Side-chain swaps in a minibinder against a phage GGDEF domain protein

The starting design is a 74-residue minibinder that lays two helices against a GGDEF domain-containing protein from unclassified Caudoviricetes. All structures here are computed, and the effect of each swap is deduced from a structure predictor's interface score, not measured.

Target: MKKLTREELIELVKELSIDWTGAYNRNYKIDLEEYEIVYIDLNDLKEFNDKLGHLEGDVYIQYTVNLIKAHLHPEKDILIRWGGDEFVVISDIAYNLCNTLNIYPELSCGYGKGKTIEEAIVQADSMMYKNKKSKKLRYSKED

Starting design: MSEEELEELLKRLDKELEERLEEYIRALKKALDDGLSKEEKRRYFAEYRRAGERFYRSLKRFQRIKEEEEEAKQ

Predicted starting complex, target first:
């Protein structure tokens, strides 16, 4: 077994903080005085998995992560996969990003602030849930 | 471009954006239809992603012109 140098070990720890989607995972450490965030839930992931299979569900996740990233500043904004179908964006323009990202049919978004990411999520949750319900009604209507 | 010209362009872009969103939603629903063959699933999922790309480009253009209009109003 090859032993890692200190630099290789540091790089491996950084890579282990990045999910297969390219988003950071919850193990990513960040130290801010206050967090402004977009809390994001992926709509229809269960339906994609159930109807198309888990491989196509994974393609859907990757597609939606790429869609979110296309609206982010690559150096200033941080994308974290918080759960299987949940994401957090940390951004100094989080309120505007929330409104922009919430336009997409795949995404239900809420804005929040807090001293921790978890506190910010609690604040964001009701807006995210309201937007999720609104999209369910809108997209279930017949033409 | 004048403030009035920007407002008129935004009206046209807003209509385009609505049309693109409807196309995007239809493509998503089609990709999630029951009874699709394996080849139809692959094809409709690809069509869905292309519709998303068209919507994304329209949204980015709308946002850019909206920013220009807001700057012109200062």
């Amino acid at each position: 077994m090859k032993k890692l140098t200190r630099e290789e070990l540091i790089e491996l720890v950084k890579e282990l903080s990045i999910d297969w989607t390219g988003a950071y995972n919850r193990n990513y450490k960040i130290d801010l005085e206050e967090y402004e965030i977009v809390y994001i839930d992926l709509n229809d992931l269960k339906e994609f998995n159930d109807k198309l299979g888990h491989l196509e569900g994974d393609v859907y996740i990757q597609y939606t992560v790429n869609l979110i990233k296309a609206h982010l500043h690559p150096e200033k904004d941080i994308l974290i996969r918080w759960g299987g179908d949940e994401f957090v964006v940390i951004s100094d323009i989080a309120y505007n990003l929330c409104n922009t990202l919430n336009i997409y049919p795949e995404l239900s978004c809420g804005y929040g602030k807090g001293k921790t990411i978890e506190e910010a999520i609690v604040q964001a949750d009701s807006m995210m849930y309201k937007n999720k319900k609104s999209k369910k009604l809108r997209y279930s209507k017949e033409d | 471009m004048s403030e009035e010209e920007l407002e008129e362009l935004l009206k046209r872009l807003d209509k385009e954006l609505e049309e693109r969103l409807e196309e995007y939603i239809r493509a998503l629903k089609k990709a999630l239809d029951d009874g699709l063959s394996k080849e139809e699933k692959r094809r409709y999922f690809a069509e869905y992603r292309r519709a998303g790309e068209r919507f994304y480009r329209s949204l980015k253009r709308f946002q850019r012109i909206k920013e220009e209009e807001e700057e012109a109003k200062q």

On the binder's first helix, Y24 hydrogen-bonds to target Y63 and E106, while I25, L28, K29 and L32 cover a stretch that includes target F48, P105 and Y139. Binder D34, in the connecting loop, forms a salt bridge with target K51. The second helix sets F45 and Y48 against target Y60 and its neighbours, brings F55 and L59 onto target Y104, and reaches target T100 through Q63. Each variant is built on the running best, initially this design, and compared with it. Swap positions always refer to the binder.

The first variant, F to R at position 55, is predicted to diminish binding. The original ring lies against target I103 and Y104, and with arginine the model finds no reliable placement for the binder. A charged group probably suits this hydrophobic patch poorly. The starting design stays.

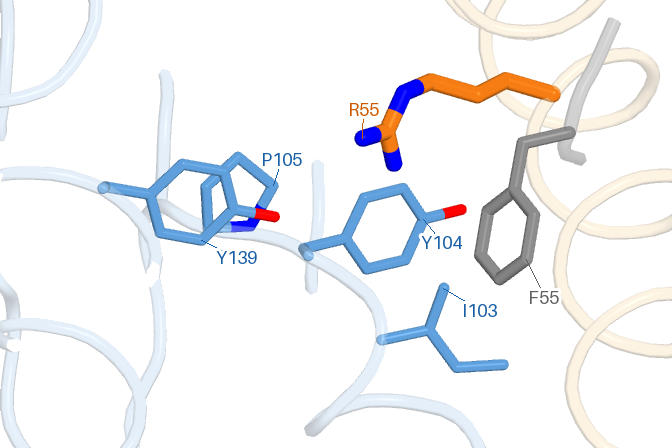
F to R at position 55 near target I103, Y104, P105 and Y139, with the old side chain gray, the new one orange and target residues blue. Each close-up shows one of several predicted models, with close polar atoms joined by dashes; the description keeps to bonds found in a majority of the models.

Swapping D to R at position 34, F to I at 45 and R to K at 49 brings a large predicted loss. No dependable pose emerges. The swaps put a positive charge where an acid paired with target K51, remove the ring touching target F48, V59 and Y60, and alter the contact with target Y63. Any of these could contribute, and none is kept.

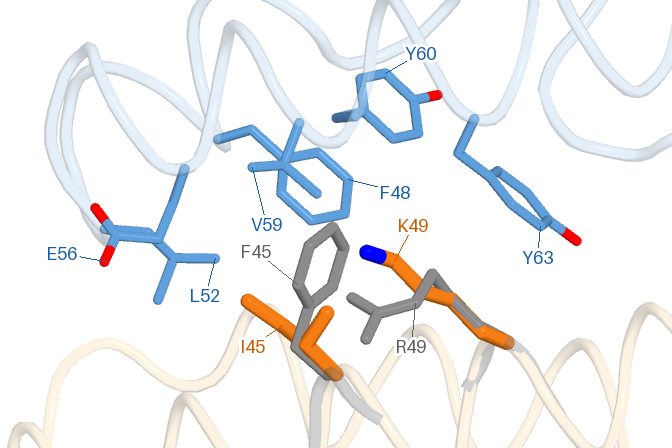
F to I at 45 and R to K at 49, overlaid on the earlier pose near target F48, V59, Y60 and Y63.

With F to L at position 55 and L to V at 59, predicted affinity is much lower. Both original residues rest on target Y104. Shrinking them together may leave that ring poorly covered, though the variant's placement is too uncertain to show it. The pair is dropped.

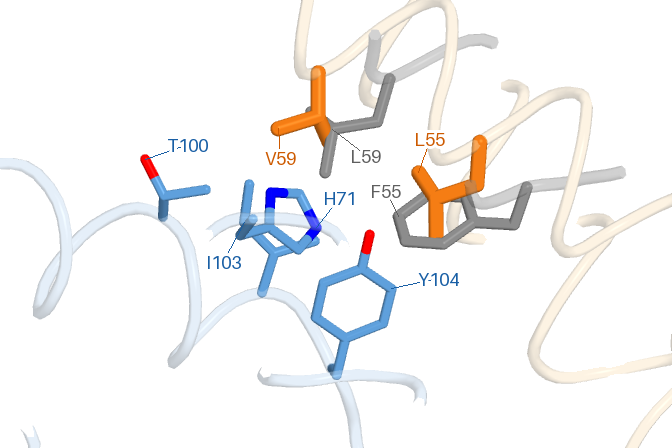
F to L at 55 and L to V at 59 near target H71, I103 and Y104.

Q to E at position 63 is far inferior by the score. The glutamine hydrogen-bonds to target T100, and the glutamate variant has no convincing pose. Although similar in shape, glutamate is charged and cannot donate a hydrogen bond as the amide can, which may be what matters. Q63 stays.

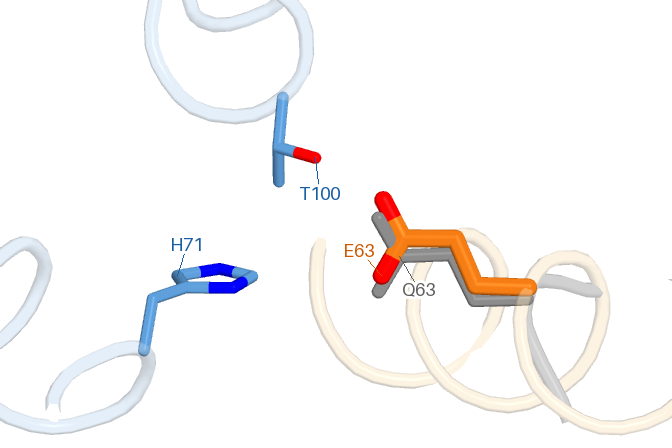
Q to E at 63, overlaid on the earlier pose near target H71 and T100.

The variant with I to V at position 25 and K to N at 29 is predicted to boost binding. Valine keeps isoleucine's contacts with target P105 and Y139. Asparagine touches target K141, whereas lysine lay on target Y139 and hydrogen-bonded to its backbone. Binder Y48 also stops packing against target E106. Removing a positive charge near target K141 might help, but the swaps are not separated. Both enter the running best.

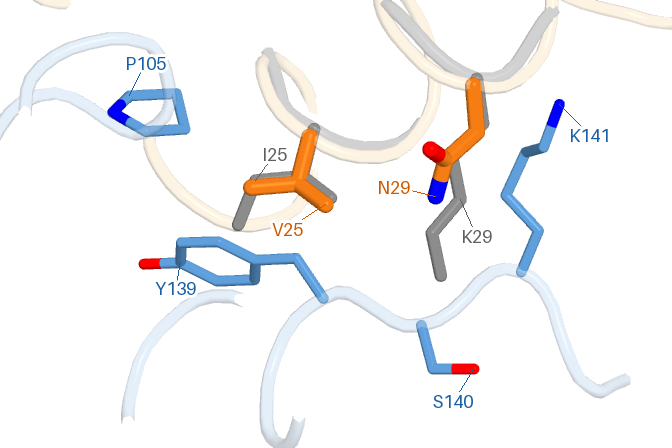
I to V at 25 and K to N at 29 near target P105, Y139 and K141.

L to K at position 32 with K to E at 60 gives a large predicted loss. Binder L32 nestles against target D44, E47 and F48, its backbone hydrogen-bonded to target K51, while binder K60 only grazes target H71. Losing the leucine is the likelier cause, though the variant yields no trustworthy pose to check. Neither swap is kept.

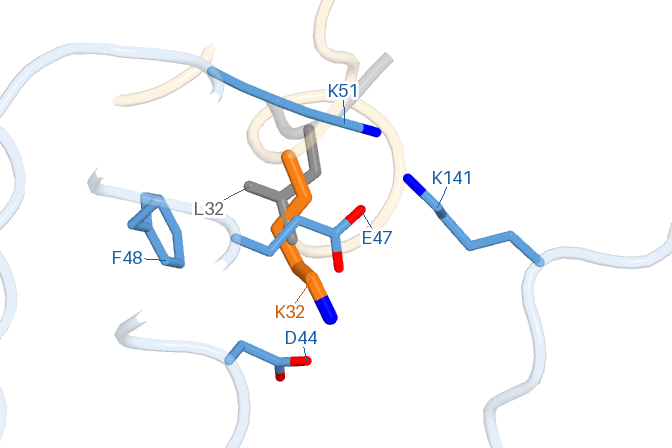
L to K at 32, overlaid on the earlier pose near target D44, E47, F48 and K51.

Q to E at position 63, now on the updated running best, again makes predicted affinity much lower. The glutamine's hydrogen bond to target T100 is at stake as before, and the model cannot place the variant with confidence. It is set aside.

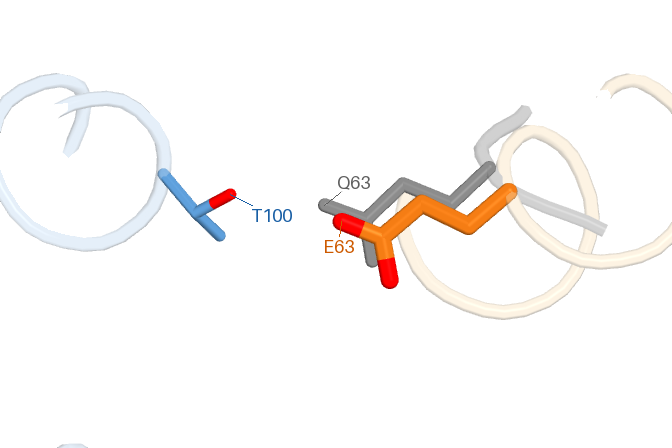
Q to E at 63 beside target T100.

On its own, F to L at position 55 is inferior by the score. Leucine still touches target Y104 but loses target I103, and the binder shifts. Binder L28 and L32 pick up target L45, and the latter also meets target L52, but binder V25, L28 and L32 leave target P105, F48 and D44 respectively. The ring's breadth seems to help hold the whole pose, so F55 remains.

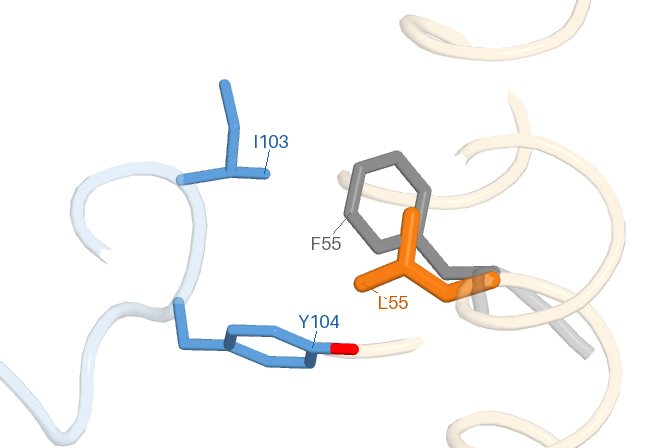
F to L at 55 beside target I103 and Y104.

Combining Y to F at position 48, F to L at 55 and L to V at 59 is predicted to diminish binding sharply. The swaps remove the hydroxyl bonded to target E106 and trim the cover over target Y104, leaving no credible pose. The latter two already gave a large loss together, so this says little about position 48. All are dropped.

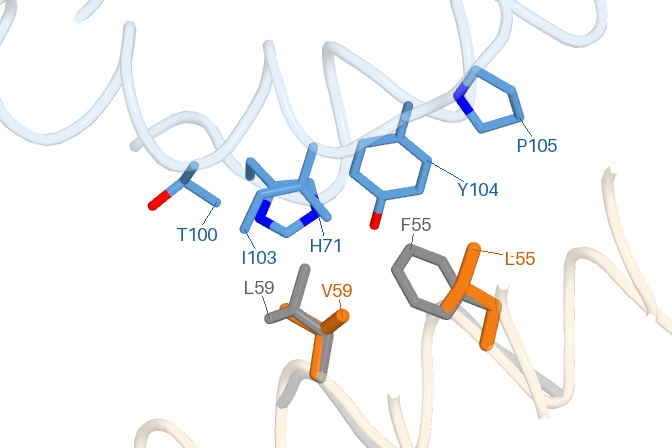
F to L at 55 and L to V at 59, overlaid on the earlier pose near target H71, I103 and Y104.

K to D at position 41, F to W at 45 and F to L at 55 together are far inferior by the score. Aspartate cannot donate the lysine's hydrogen bond to the backbone of target K51, and tryptophan may crowd the site formed by target F48, E56, V59 and Y60. With the pose unresolved and the unfavourable L55 included, blame cannot be divided. The running best stands.

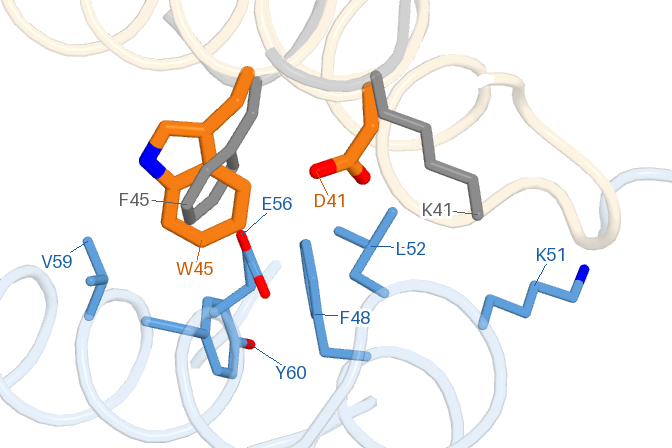
K to D at 41 and F to W at 45, overlaid on the earlier pose near target F48, K51, V59 and Y60.

For R to Y at position 49 with E to L at 53, the result is a predicted loss. Tyrosine rests on target Y63 as arginine did, while leucine gives up glutamate's faint touch there. Binder L59 gains target H71, but binder F45 loses target V59 and Y60, and binder K41 loses its hydrogen bond. The new ring may nudge the second helix out of place. Neither swap is retained.

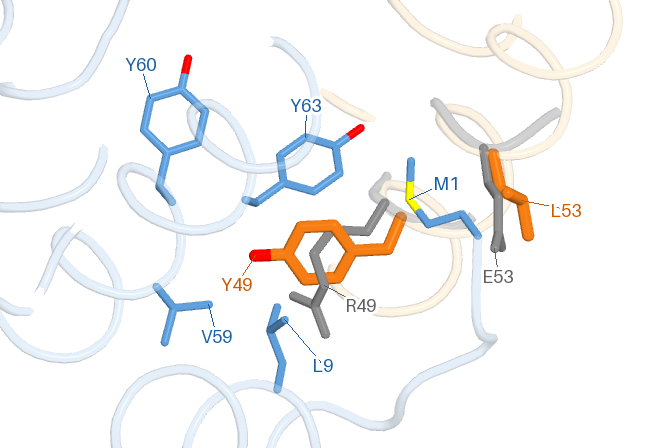
R to Y at 49 and E to L at 53 near target V59, Y60 and Y63.

Predicted affinity is far lower with L to K at position 32, F to I at 55 and Y to I at 56. One swap puts a charge beside target F48, and the others take rings away from target I103 and Y104 and from target A70 and H71. Disturbing both ends of the interface plausibly explains why no firm pose appears. The variant is discarded.

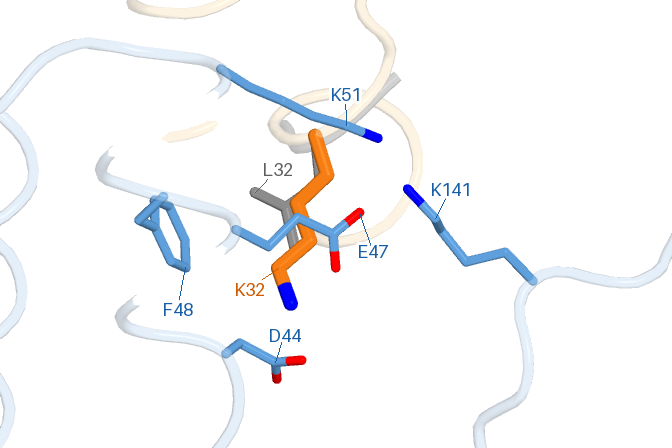
L to K at 32, overlaid on the earlier pose near target D44, E47, F48 and K51.

Swapping L to N at position 21, Y to W at 24 and L to V at 32 produces a large predicted loss. Binder L21 only brushes the target, but tryptophan lacks the hydroxyl with which Y24 can bond to target Y63 and E106, and valine has less reach toward target F48. The placement becomes uncertain, so these explanations remain guesses. None of the swaps is kept.

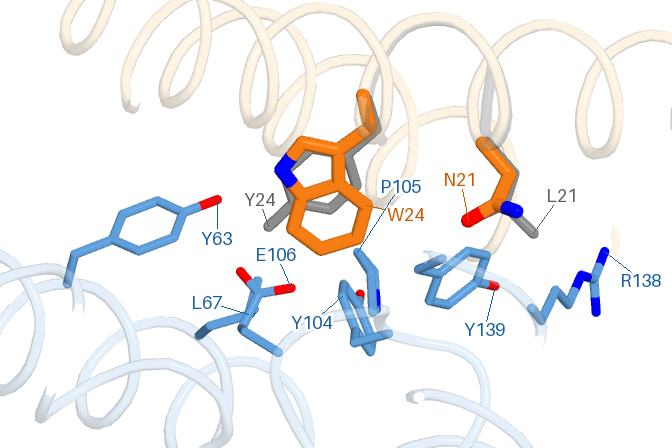
L to N at 21 and Y to W at 24, overlaid on the earlier pose near target Y63, P105, E106 and Y139.

E to A at position 22, K to R at 41 and Y to F at 48 make a variant that is superior by the score. Position 22 has no lasting target contact either way. Arginine loses the lysine's backbone hydrogen bond and lies along target K51 and L52, despite the former's like charge. Binder F48 gives up the hydrogen bond to target E106 but packs against it, still touching target Y60 and Y63. Elsewhere, binder A31 meets target F48, binder R42 forms a salt bridge with target E56, and binder D34 approaches the like-charged target E47. Closer seating may outweigh the lost bonds and repulsions, though no single swap can be credited. All three join the running best.

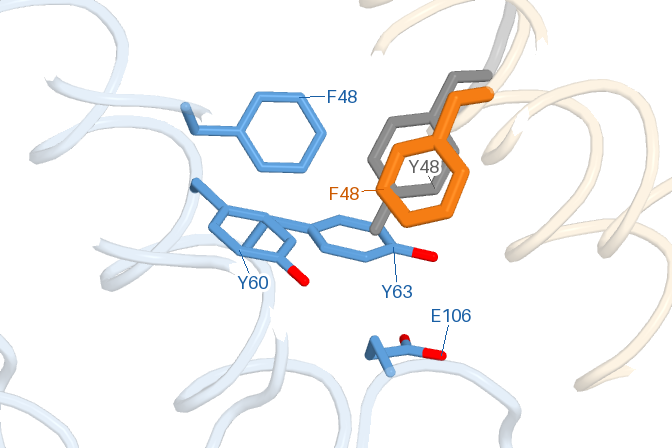
Y to F at 48 near target F48, Y60, Y63 and E106.

L to M at position 32 with F to Y at 48 is predicted to diminish binding. Methionine keeps the leucine's contacts except target D44, and tyrosine restores the hydrogen bond to target E106. However, the new contacts of binder A31, D34 and R42 all disappear. The restored bond apparently does not make up for the changed fit, whichever swap causes it. The running best is unchanged.

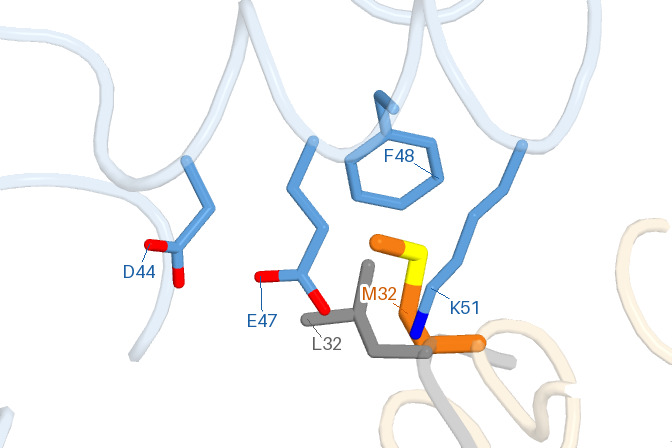
L to M at 32 near target D44, E47, F48 and K51.

E to I at position 53 yields a predicted gain. Both side chains merely skim target Y63, so the contacts do not explain it. The swap is carried forward.

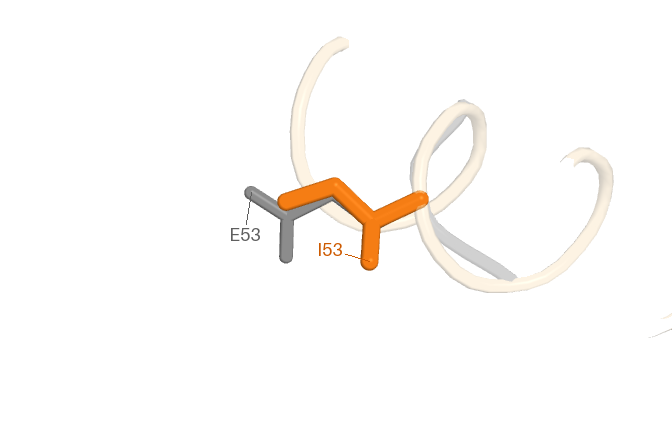
E to I at 53, with no target residue close enough to be drawn.

On this running best, Q to E at position 63 is inferior by the score, though less drastically than before. This time a pose holds: glutamate makes only glancing contact with target T100, the hydrogen bond is gone, and binder L59 loses target H71. This supports the idea that the amide secures this end of the helix. Q63 is retained.

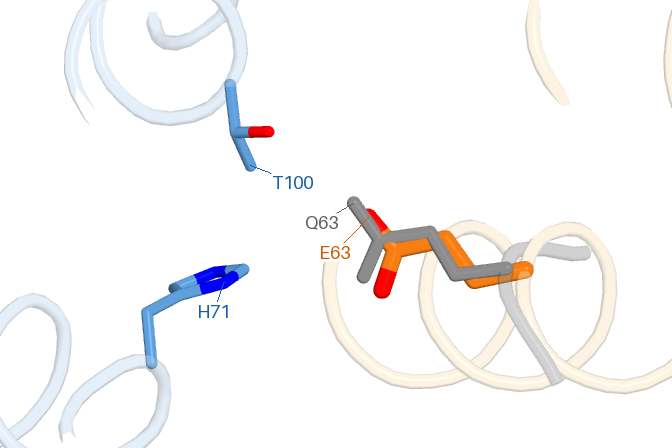
Q to E at 63 near target H71 and T100.

F to L at position 55 with L to V at 59 leaves predicted affinity much lower here too. The original pair covers target H71, I103 and Y104, and the smaller pair gives no reliable pose. Gains elsewhere do not seem to make this packing dispensable, and the variant is dropped.

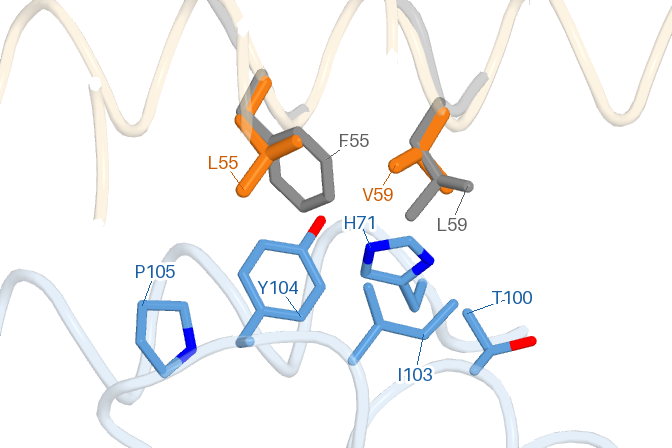
F to L at 55 and L to V at 59, overlaid on the earlier pose near target H71, I103 and Y104.

The best design overall carries A22, V25, N29, R41, F48 and I53. It is far superior to the start by the score, and its interface is predicted with confidence. In this model, binder N29 hydrogen-bonds to the backbone of target Y139.

Final design: MSEEELEELLKRLDKELEERLAEYVRALNKALDDGLSKEERRRYFAEFRRAGIRFYRSLKRFQRIKEEEEEAKQ

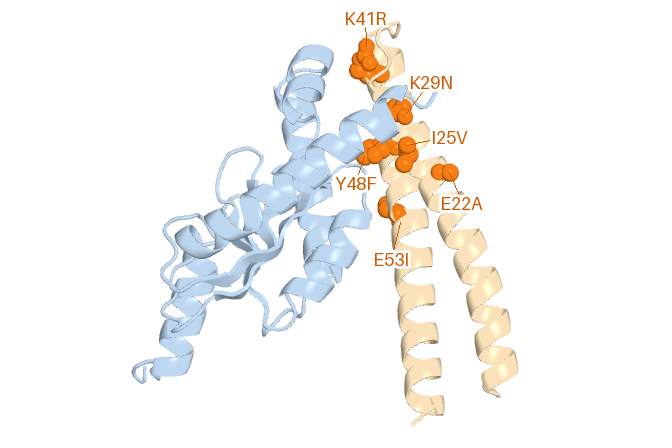
The final complex, with the target pale blue, the binder pale orange and side chains that differ from the start as orange spheres.

The predictions favor broad hydrophobic cover with a few well-placed polar groups. The clearest preferences, from single swaps, are phenylalanine at binder position 55 against target I103 and Y104, and glutamine at 63 for the hydrogen bond to target T100. Isoleucine is preferred to glutamate at 53, for reasons the contacts leave open.

Evidence from combined swaps favors keeping binder L59 over target Y104, L32 beside target F48, Y24 bonded to target Y63 and E106, and aromatic rings at 45, 48 and 56. The ring at 48 does not appear to need a hydroxyl. Shorter side chains suit 25 and 29 as a pair, and the best model has salt bridges from binder D34 to target K51 and from binder R42 to target E56. The predictions argue against a charged or smaller residue at 55, shrinking 55 and 59 together, and glutamate at 63, and, less directly, against replacing the leucine at 32.